A lysine beside a glutamate on an exposed loop poses an awkward problem: a charge placed to attract one may repel the other. This site on bacterial glycine cleavage system H protein presented such a pair, along with hydrophobic patches and a partly acidic helix.

Target sequence: MKVLEGLKYSKEHEWVKVLEDNKVSVGITDFAQDELGDIVFVNLPAVGQEIKVGETLASLESVKSASDVYSPVSGKVVEVNEKLKNSPEIINDDPYGEGWIAVIELSDVSVLDTLMSAEEYKQFIGE

Starting antibody Fv: VH: QVQLVQSGAEVKKPGASVKVSCKAFGYDFLLYDIHWVRQAPGQGLEWVGWIRIRRDKTNYAQKFQGRVTMTRDTSISTAYMELSRLRSDDTAVYYCARDGIVIPLFGIWGQGTMVTVSS VL: DIQMTQSPSSVSASVGDRVTIACRASESIVKLLNWYQQRPGKAPQLLIYAASSLHSGVPSRFSGSGSGTDFTLTINSLQPEDFATYYCQQWAGKRVTFGGGTKLEIK

This is the structural model for those sequences.
Amino acid sequence: MKVLEGLKYSKEHEWVKVLEDNKVSVGITDFAQDELGDIVFVNLPAVGQEIKVGETLASLESVKSASDVYSPVSGKVVEVNEKLKNSPEIINDDPYGEGWIAVIELSDVSVLDTLMSAEEYKQFIGE
Amino acid sequence: QVQLVQSGAEVKKPGASVKVSCKAFGYDFLLYDIHWVRQAPGQGLEWVGWIRIRRDKTNYAQKFQGRVTMTRDTSISTAYMELSRLRSDDTAVYYCARDGIVIPLFGIWGQGTMVTVSS
Amino acid sequence: DIQMTQSPSSVSASVGDRVTIACRASESIVKLLNWYQQRPGKAPQLLIYAASSLHSGVPSRFSGSGSGTDFTLTINSLQPEDFATYYCQQWAGKRVTFGGGTKLEIK
């Protein structure tokens, strides 16, 4: 399973990429998309939505099952990946790139220090 | 304010089952998973397993496979651990502990439940 | 499962001493290791997570270090409340395991 260096990771298989100061993008890992299989529907959050760590950020439906994406951070959703409405398979094809789900403006940047590094996440999933 | 309150001590005979409860207070029960850890008298800590509260999925230590069942009732914010076919070496204090949201850590523990298995 | 070996099993020390407790994993766990303190008759309490990060409210005299297979917990200038048993715990594998514990006693 691919794990991209320079990102932060949660135990729920979400990745966090720092974009600038207090903004991050969030998506699911290559491990998570592989476990789910072909994704056919994404229920995106609303722009302007307040989100707390652990709350449902998005819902994914695959040919196998449905699964929630939980936010690894707290803040406000400032952007969503509208491409996923018509092309949810982007998450399968490019989970760390075009498969991003939402951009969140953090309420507290120190939360990033509690997330796993790529090396830690590789070990966590048994790589 | 945040706390886990466990059911009271139990005395059981070999071959019986025990079900220990762990009621959560002061936080959203669905956001955090629950681990069970036991400690025999004078011994160290032993992980029994965990239950993912929101997902209702379990993972048990190999030693307990087939004998332990972990469940939860989200309507009353309570997790349960049931251990069957009890033996004398199951005598221990059983703790529930709250997992972290984004990385595994046990920041909140219940007070413990003593389970004594004797003839 | 990943085995965790703690040493020593017990140590005697005086108030004000510096104590170091070791924990060794049977395979690399990177930094996926926590430390707990357990006072007699009490539930464990988290001290350190991810090898070296202090949990909220833990005094700065506690520190953790290491990565891979070898980890240490250091207590500078022991206080009376520090006499307890200390456990390491890994979260790198499919299943959690604890070290056997190190009992810190007053000399």

All structures and binding changes came from computational prediction, and none was measured in the lab. Antibody residues carry H: or L: for the heavy or light chain, each numbered sequentially; target residues have no prefix.

Initially, H:Asp33 and H:Asp99 formed salt bridges with Lys11, while H:Arg52 and H:Arg55 paired with Glu12. The light chain lay against Met116 and the helix bearing Glu120, Gln123 and Phe124. Each design was built on and compared with the reference, the best design so far.

The predicted affinity of the CDR-H2 variant with H:Arg52Lys and H:Arg54Glu came out far behind the starting reference. H:Arg54 had rested on Tyr70 and hydrogen-bonded to the Gly54 backbone. No reliable pose emerged, but a glutamate here may have been repelled by nearby Glu55 and Asp68.

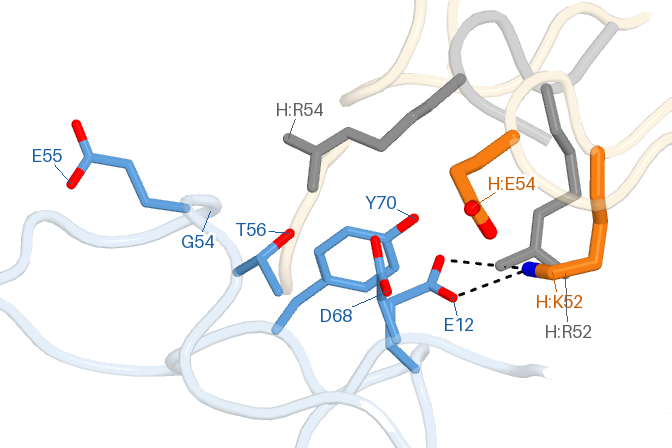
H:Arg52Lys and H:Arg54Glu near Glu12, Gly54 and Tyr70, with old side chains gray, new ones orange and target residues blue. Dashes in these pictures mark polar contacts in a single prediction; some don't hold up in repeat predictions, and the text doesn't count them.

In CDR-L1, L:Ile29Thr was predicted to be highly detrimental to binding. The isoleucine had only grazed Gln123, and the variant could not be placed confidently. Direct contacts did not explain the loss; perhaps the isoleucine supported the loop from within.

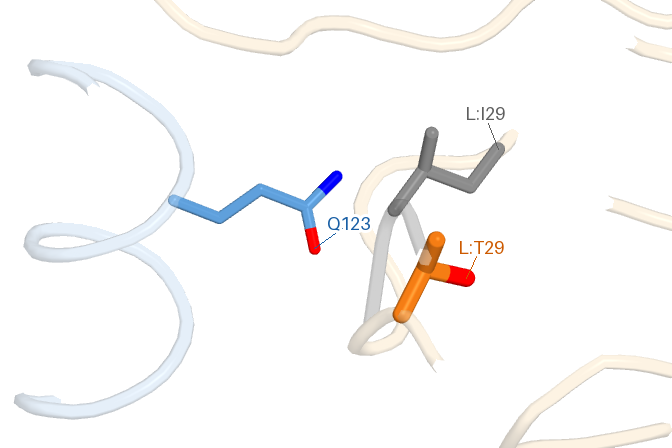
L:Ile29Thr beside Gln123.

Carrying H:Pro104Ile in CDR-H3, the antibody was predicted to bind far better, and it became the reference. Proline had packed against Lys11, whereas isoleucine only brushed Lys11 and Phe124, and H:Val102 gained contact with Ser10. Since the new side chain touched so little, release from proline's backbone constraint may have let the loop settle better.

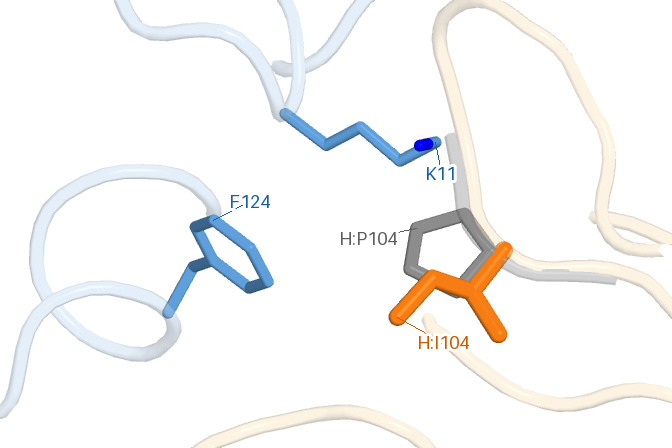
H:Pro104Ile with Lys11 and Phe124.

With L:Val30Tyr and L:Leu32Lys in CDR-L1, computed affinity fell far behind the reference. Tyrosine kept valine's contact with Glu120 but lost Glu119. Lysine lay against Met116 and Glu120, as leucine had, without forming a salt bridge. Across the interface, H:Val102 lost its hold on Ser10, Lys11 and Pro72, suggesting a shift that new polar contacts from the heavy chain did not offset.

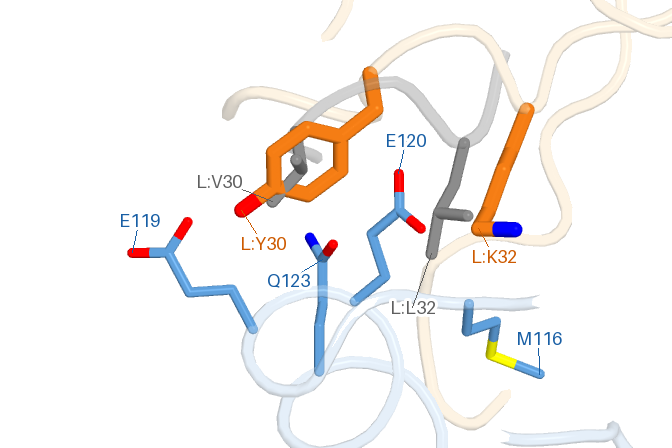
L:Val30Tyr and L:Leu32Lys near Met116, Glu119 and Glu120.

Applied to the reference, H:Ile104Thr was predicted to be detrimental to binding. Threonine still grazed Lys11 but no longer reached Phe124, and a backbone hydrogen bond between L:Gly93 and Gln123 disappeared. Both residues are beta-branched and free of proline's ring, so isoleucine's hydrophobic bulk probably mattered too.

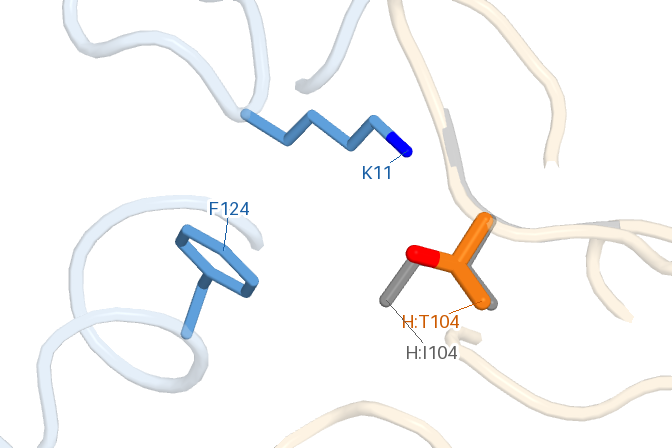
H:Ile104Thr with Lys11 and Phe124.

With H:Ile103Gln in CDR-H3, the antibody was expected to bind worse than the reference. Either side chain made only glancing contact with Lys11 and Thr114. The backbone bond from L:Gly93 to Gln123 gave way to one from L:Ala92 to Phe124, an exchange that did not clearly explain the decline.

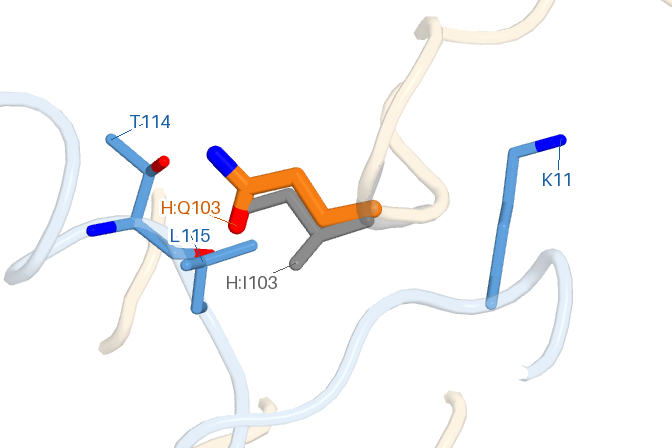
H:Ile103Gln near Lys11, Thr114 and Leu115.

The modelled affinity of the variant with L:Leu32His and L:Tyr49Ile trailed the reference by a wide margin. The leucine had covered Met116 and Glu120, while the framework tyrosine had scarcely reached Thr114. Without a trustworthy pose, lost packing could not be separated from a disturbed framework.

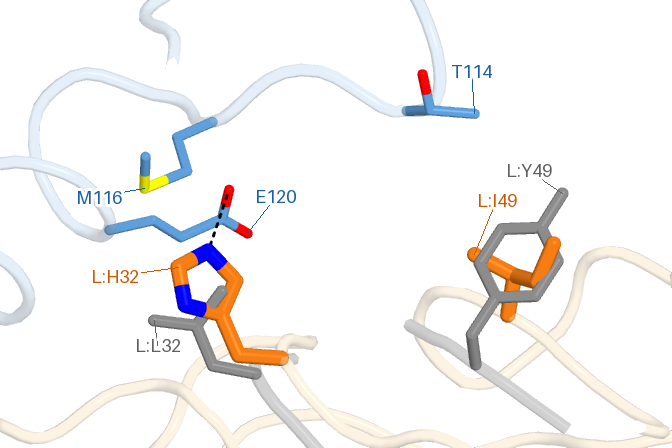
L:Leu32His and L:Tyr49Ile with Thr114, Met116 and Glu120.

Together, H:Ile101Asp and H:Val102Phe were predicted to harm binding severely. In the reference CDR-H3, H:Ile101 touched Val53, and H:Val102 nestled among Ser10, Pro72 and Leu115 while bonding backbone to backbone with Lys11. The variant's placement was uncertain; a charge against Val53, an oversized ring, or both could have been responsible.

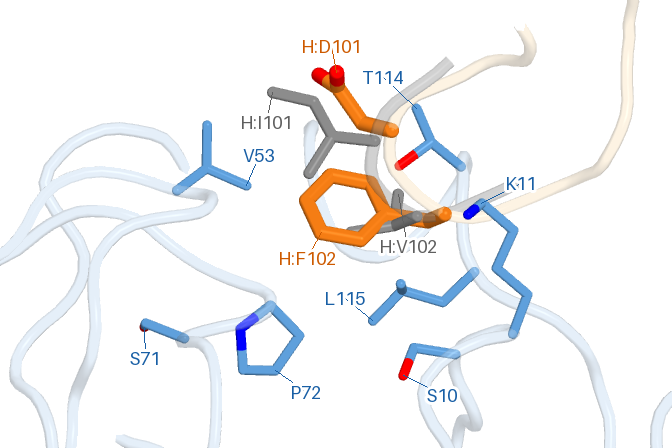
H:Ile101Asp and H:Val102Phe near Ser10, Val53, Pro72 and Leu115.

Carrying H:Arg52Lys alone, the antibody bound better in the prediction and became the new reference. Like arginine, lysine formed a salt bridge with Glu12 while sitting near the like charge of Lys11, so the contacts left the gain unexplained. The result did point to H:Arg54Glu as the likely liability in the earlier pairing.

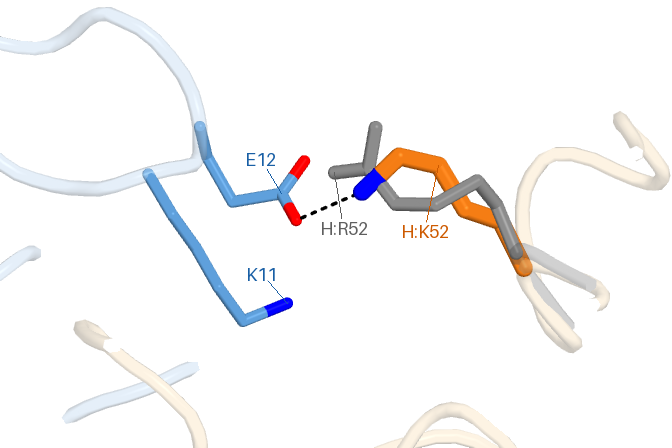
H:Arg52Lys beside Lys11 and Glu12.

For H:Val102Phe with H:Ile103Leu, predicted affinity came out far behind this reference. Phenylalanine kept valine's partners and added Val53, and leucine settled onto Thr114, but the backbone bond from L:Gly93 to Gln123 was lost. Extra bulk in CDR-H3 may have bought local packing at the expense of the light chain's fit.

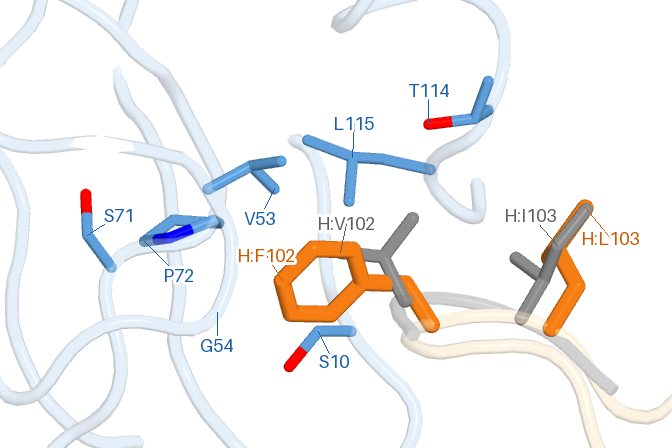
H:Val102Phe and H:Ile103Leu among Val53, Pro72, Thr114 and Leu115.

Combining H:Asp99Glu in CDR-H3 with L:Leu32Asn was predicted to be strongly detrimental to binding. The aspartate had paired with Lys11, and the leucine had packed against Met116, Glu120 and Phe124. No dependable pose resulted. A longer acid might have strained the salt bridge, and a small amide might have covered the hydrophobic patch poorly.

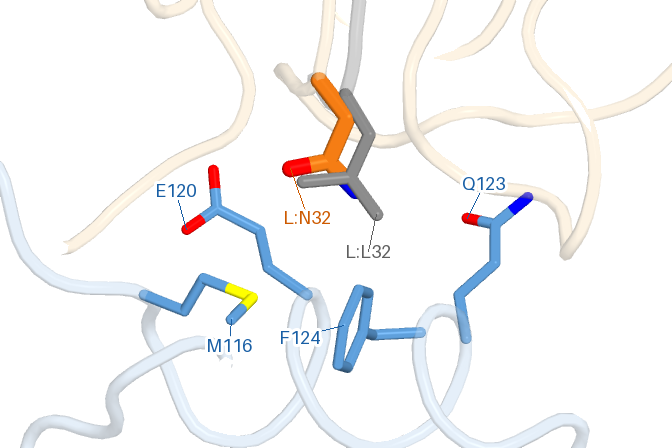
L:Leu32Asn with Met116, Glu120, Gln123 and Phe124.

Bearing H:Ile101Leu, the antibody was expected to bind much like the reference, which was retained. Both isomers packed against Val53, suggesting that this contact tolerated different branching in an aliphatic side chain of the same size.

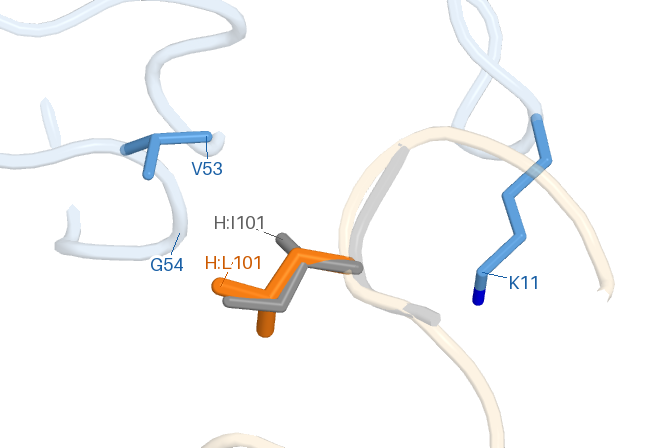
H:Ile101Leu near Val53 and Gly54.

The computed affinity of the single L:Leu32His variant came out far below the reference. Leucine's fit against Met116, Glu120 and Phe124 was replaced by no convincing pose. Histidine alone thus sufficed for a large loss, and a need for nonpolar packing here would also fit the designs containing lysine and asparagine.

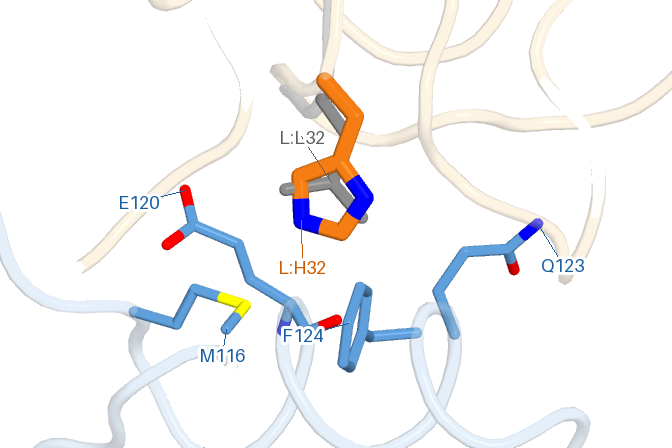
L:Leu32His with Met116, Glu120 and Phe124.

In CDR-L3, L:Gly93Arg with L:Lys94Met was predicted to benefit binding, and both were carried forward. Arginine kept glycine's backbone hydrogen bond to Gln123 and added one to Phe124. Whereas lysine had made no lasting contact, methionine packed against Phe31, Phe124 and Ile125 and made its own backbone bond to Phe124. Covering that hydrophobic cluster plausibly helped, although neither mutation was tested alone.

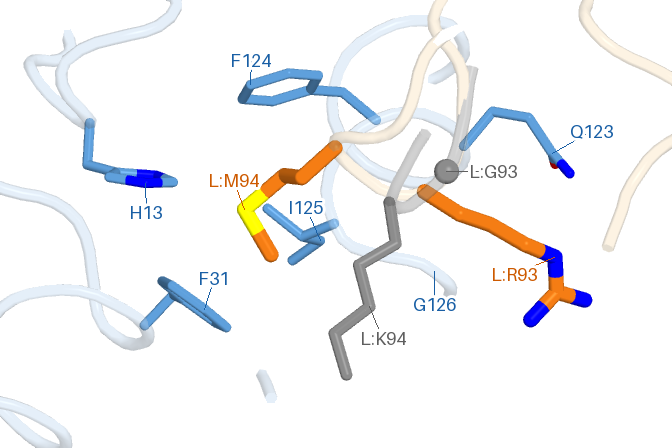
L:Gly93Arg and L:Lys94Met near Phe31, Gln123, Phe124 and Ile125.

With L:Ile29Val, the antibody was predicted to bind about as well as the updated reference, and the mutation was not kept. Valine grazed Gln123 just as isoleucine had. Because valine and threonine are similar in shape, the earlier threonine loss probably reflected polarity more than size.

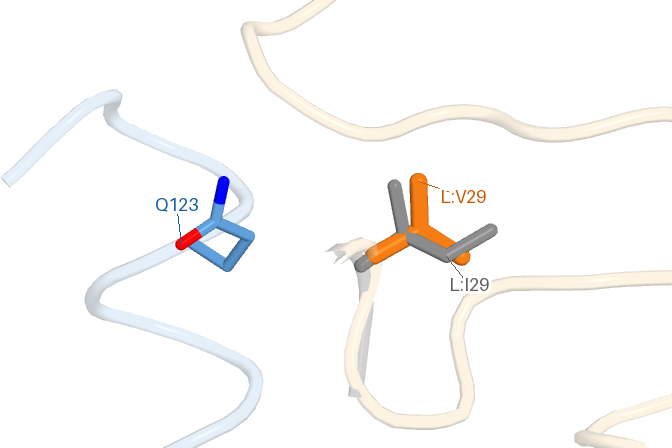
L:Ile29Val beside Gln123.

The predicted affinity of the variant with H:Lys52Asn and H:Ile101Trp fell far short of the reference. Asparagine reduced the Glu12 salt bridge to a hydrogen bond. Tryptophan spread from Val53 onto Gly54, Tyr70, Ser71 and Pro72, while H:Val102 traded Pro72 for Thr114 and L:Leu32 lost Met116. The missing charge pair, crowding by the indole, or both may have outweighed the added packing.

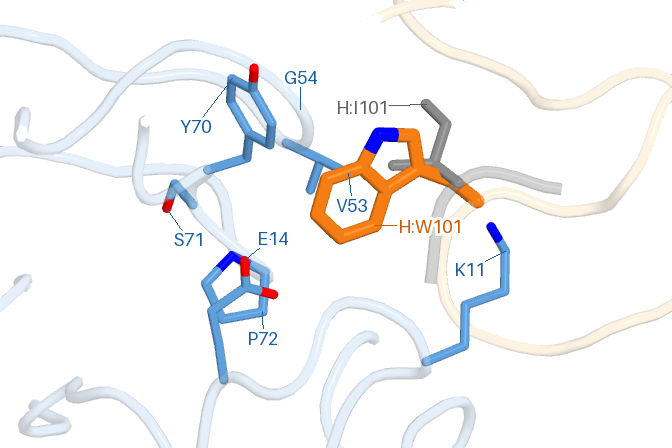
H:Ile101Trp among Val53, Gly54, Tyr70, Ser71 and Pro72.

The best design overall combined H:Arg52Lys, H:Pro104Ile, L:Gly93Arg and L:Lys94Met. Its interface was modelled with confidence, and it was predicted to bind far better than the starting antibody.

Final sequence: VH: QVQLVQSGAEVKKPGASVKVSCKAFGYDFLLYDIHWVRQAPGQGLEWVGWIKIRRDKTNYAQKFQGRVTMTRDTSISTAYMELSRLRSDDTAVYYCARDGIVIILFGIWGQGTMVTVSS VL: DIQMTQSPSSVSASVGDRVTIACRASESIVKLLNWYQQRPGKAPQLLIYAASSLHSGVPSRFSGSGSGTDFTLTINSLQPEDFATYYCQQWARMRVTFGGGTKLEIK

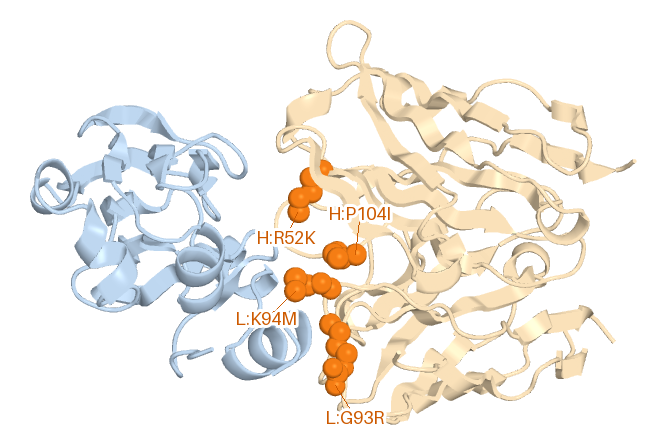
The final complex, with the target pale blue, the antibody pale orange and side chains that differ from the start as orange spheres.

At the charged loop, the predictions favored a partner for each charge: H:Asp33 and H:Asp99 for Lys11, and H:Lys52 and H:Arg55 for Glu12, with H:Arg54 retained against Tyr70. In CDR-H3 they favored moderate aliphatic side chains, namely isoleucine or leucine at H:101 against Val53, valine at H:102 against Pro72 and Leu115, and isoleucine at H:103 and H:104.

Along the helix, they favored L:Leu32 beside L:Trp91 over Met116 and Phe124, isoleucine or valine at L:29, and the L:Arg93 and L:Met94 pair, which joined backbone hydrogen bonds to hydrophobic packing. They disfavored designs with polar replacements at the aliphatic positions, an acid at H:54, or large aromatics at H:101 and H:102, even when those rings touched more of the target.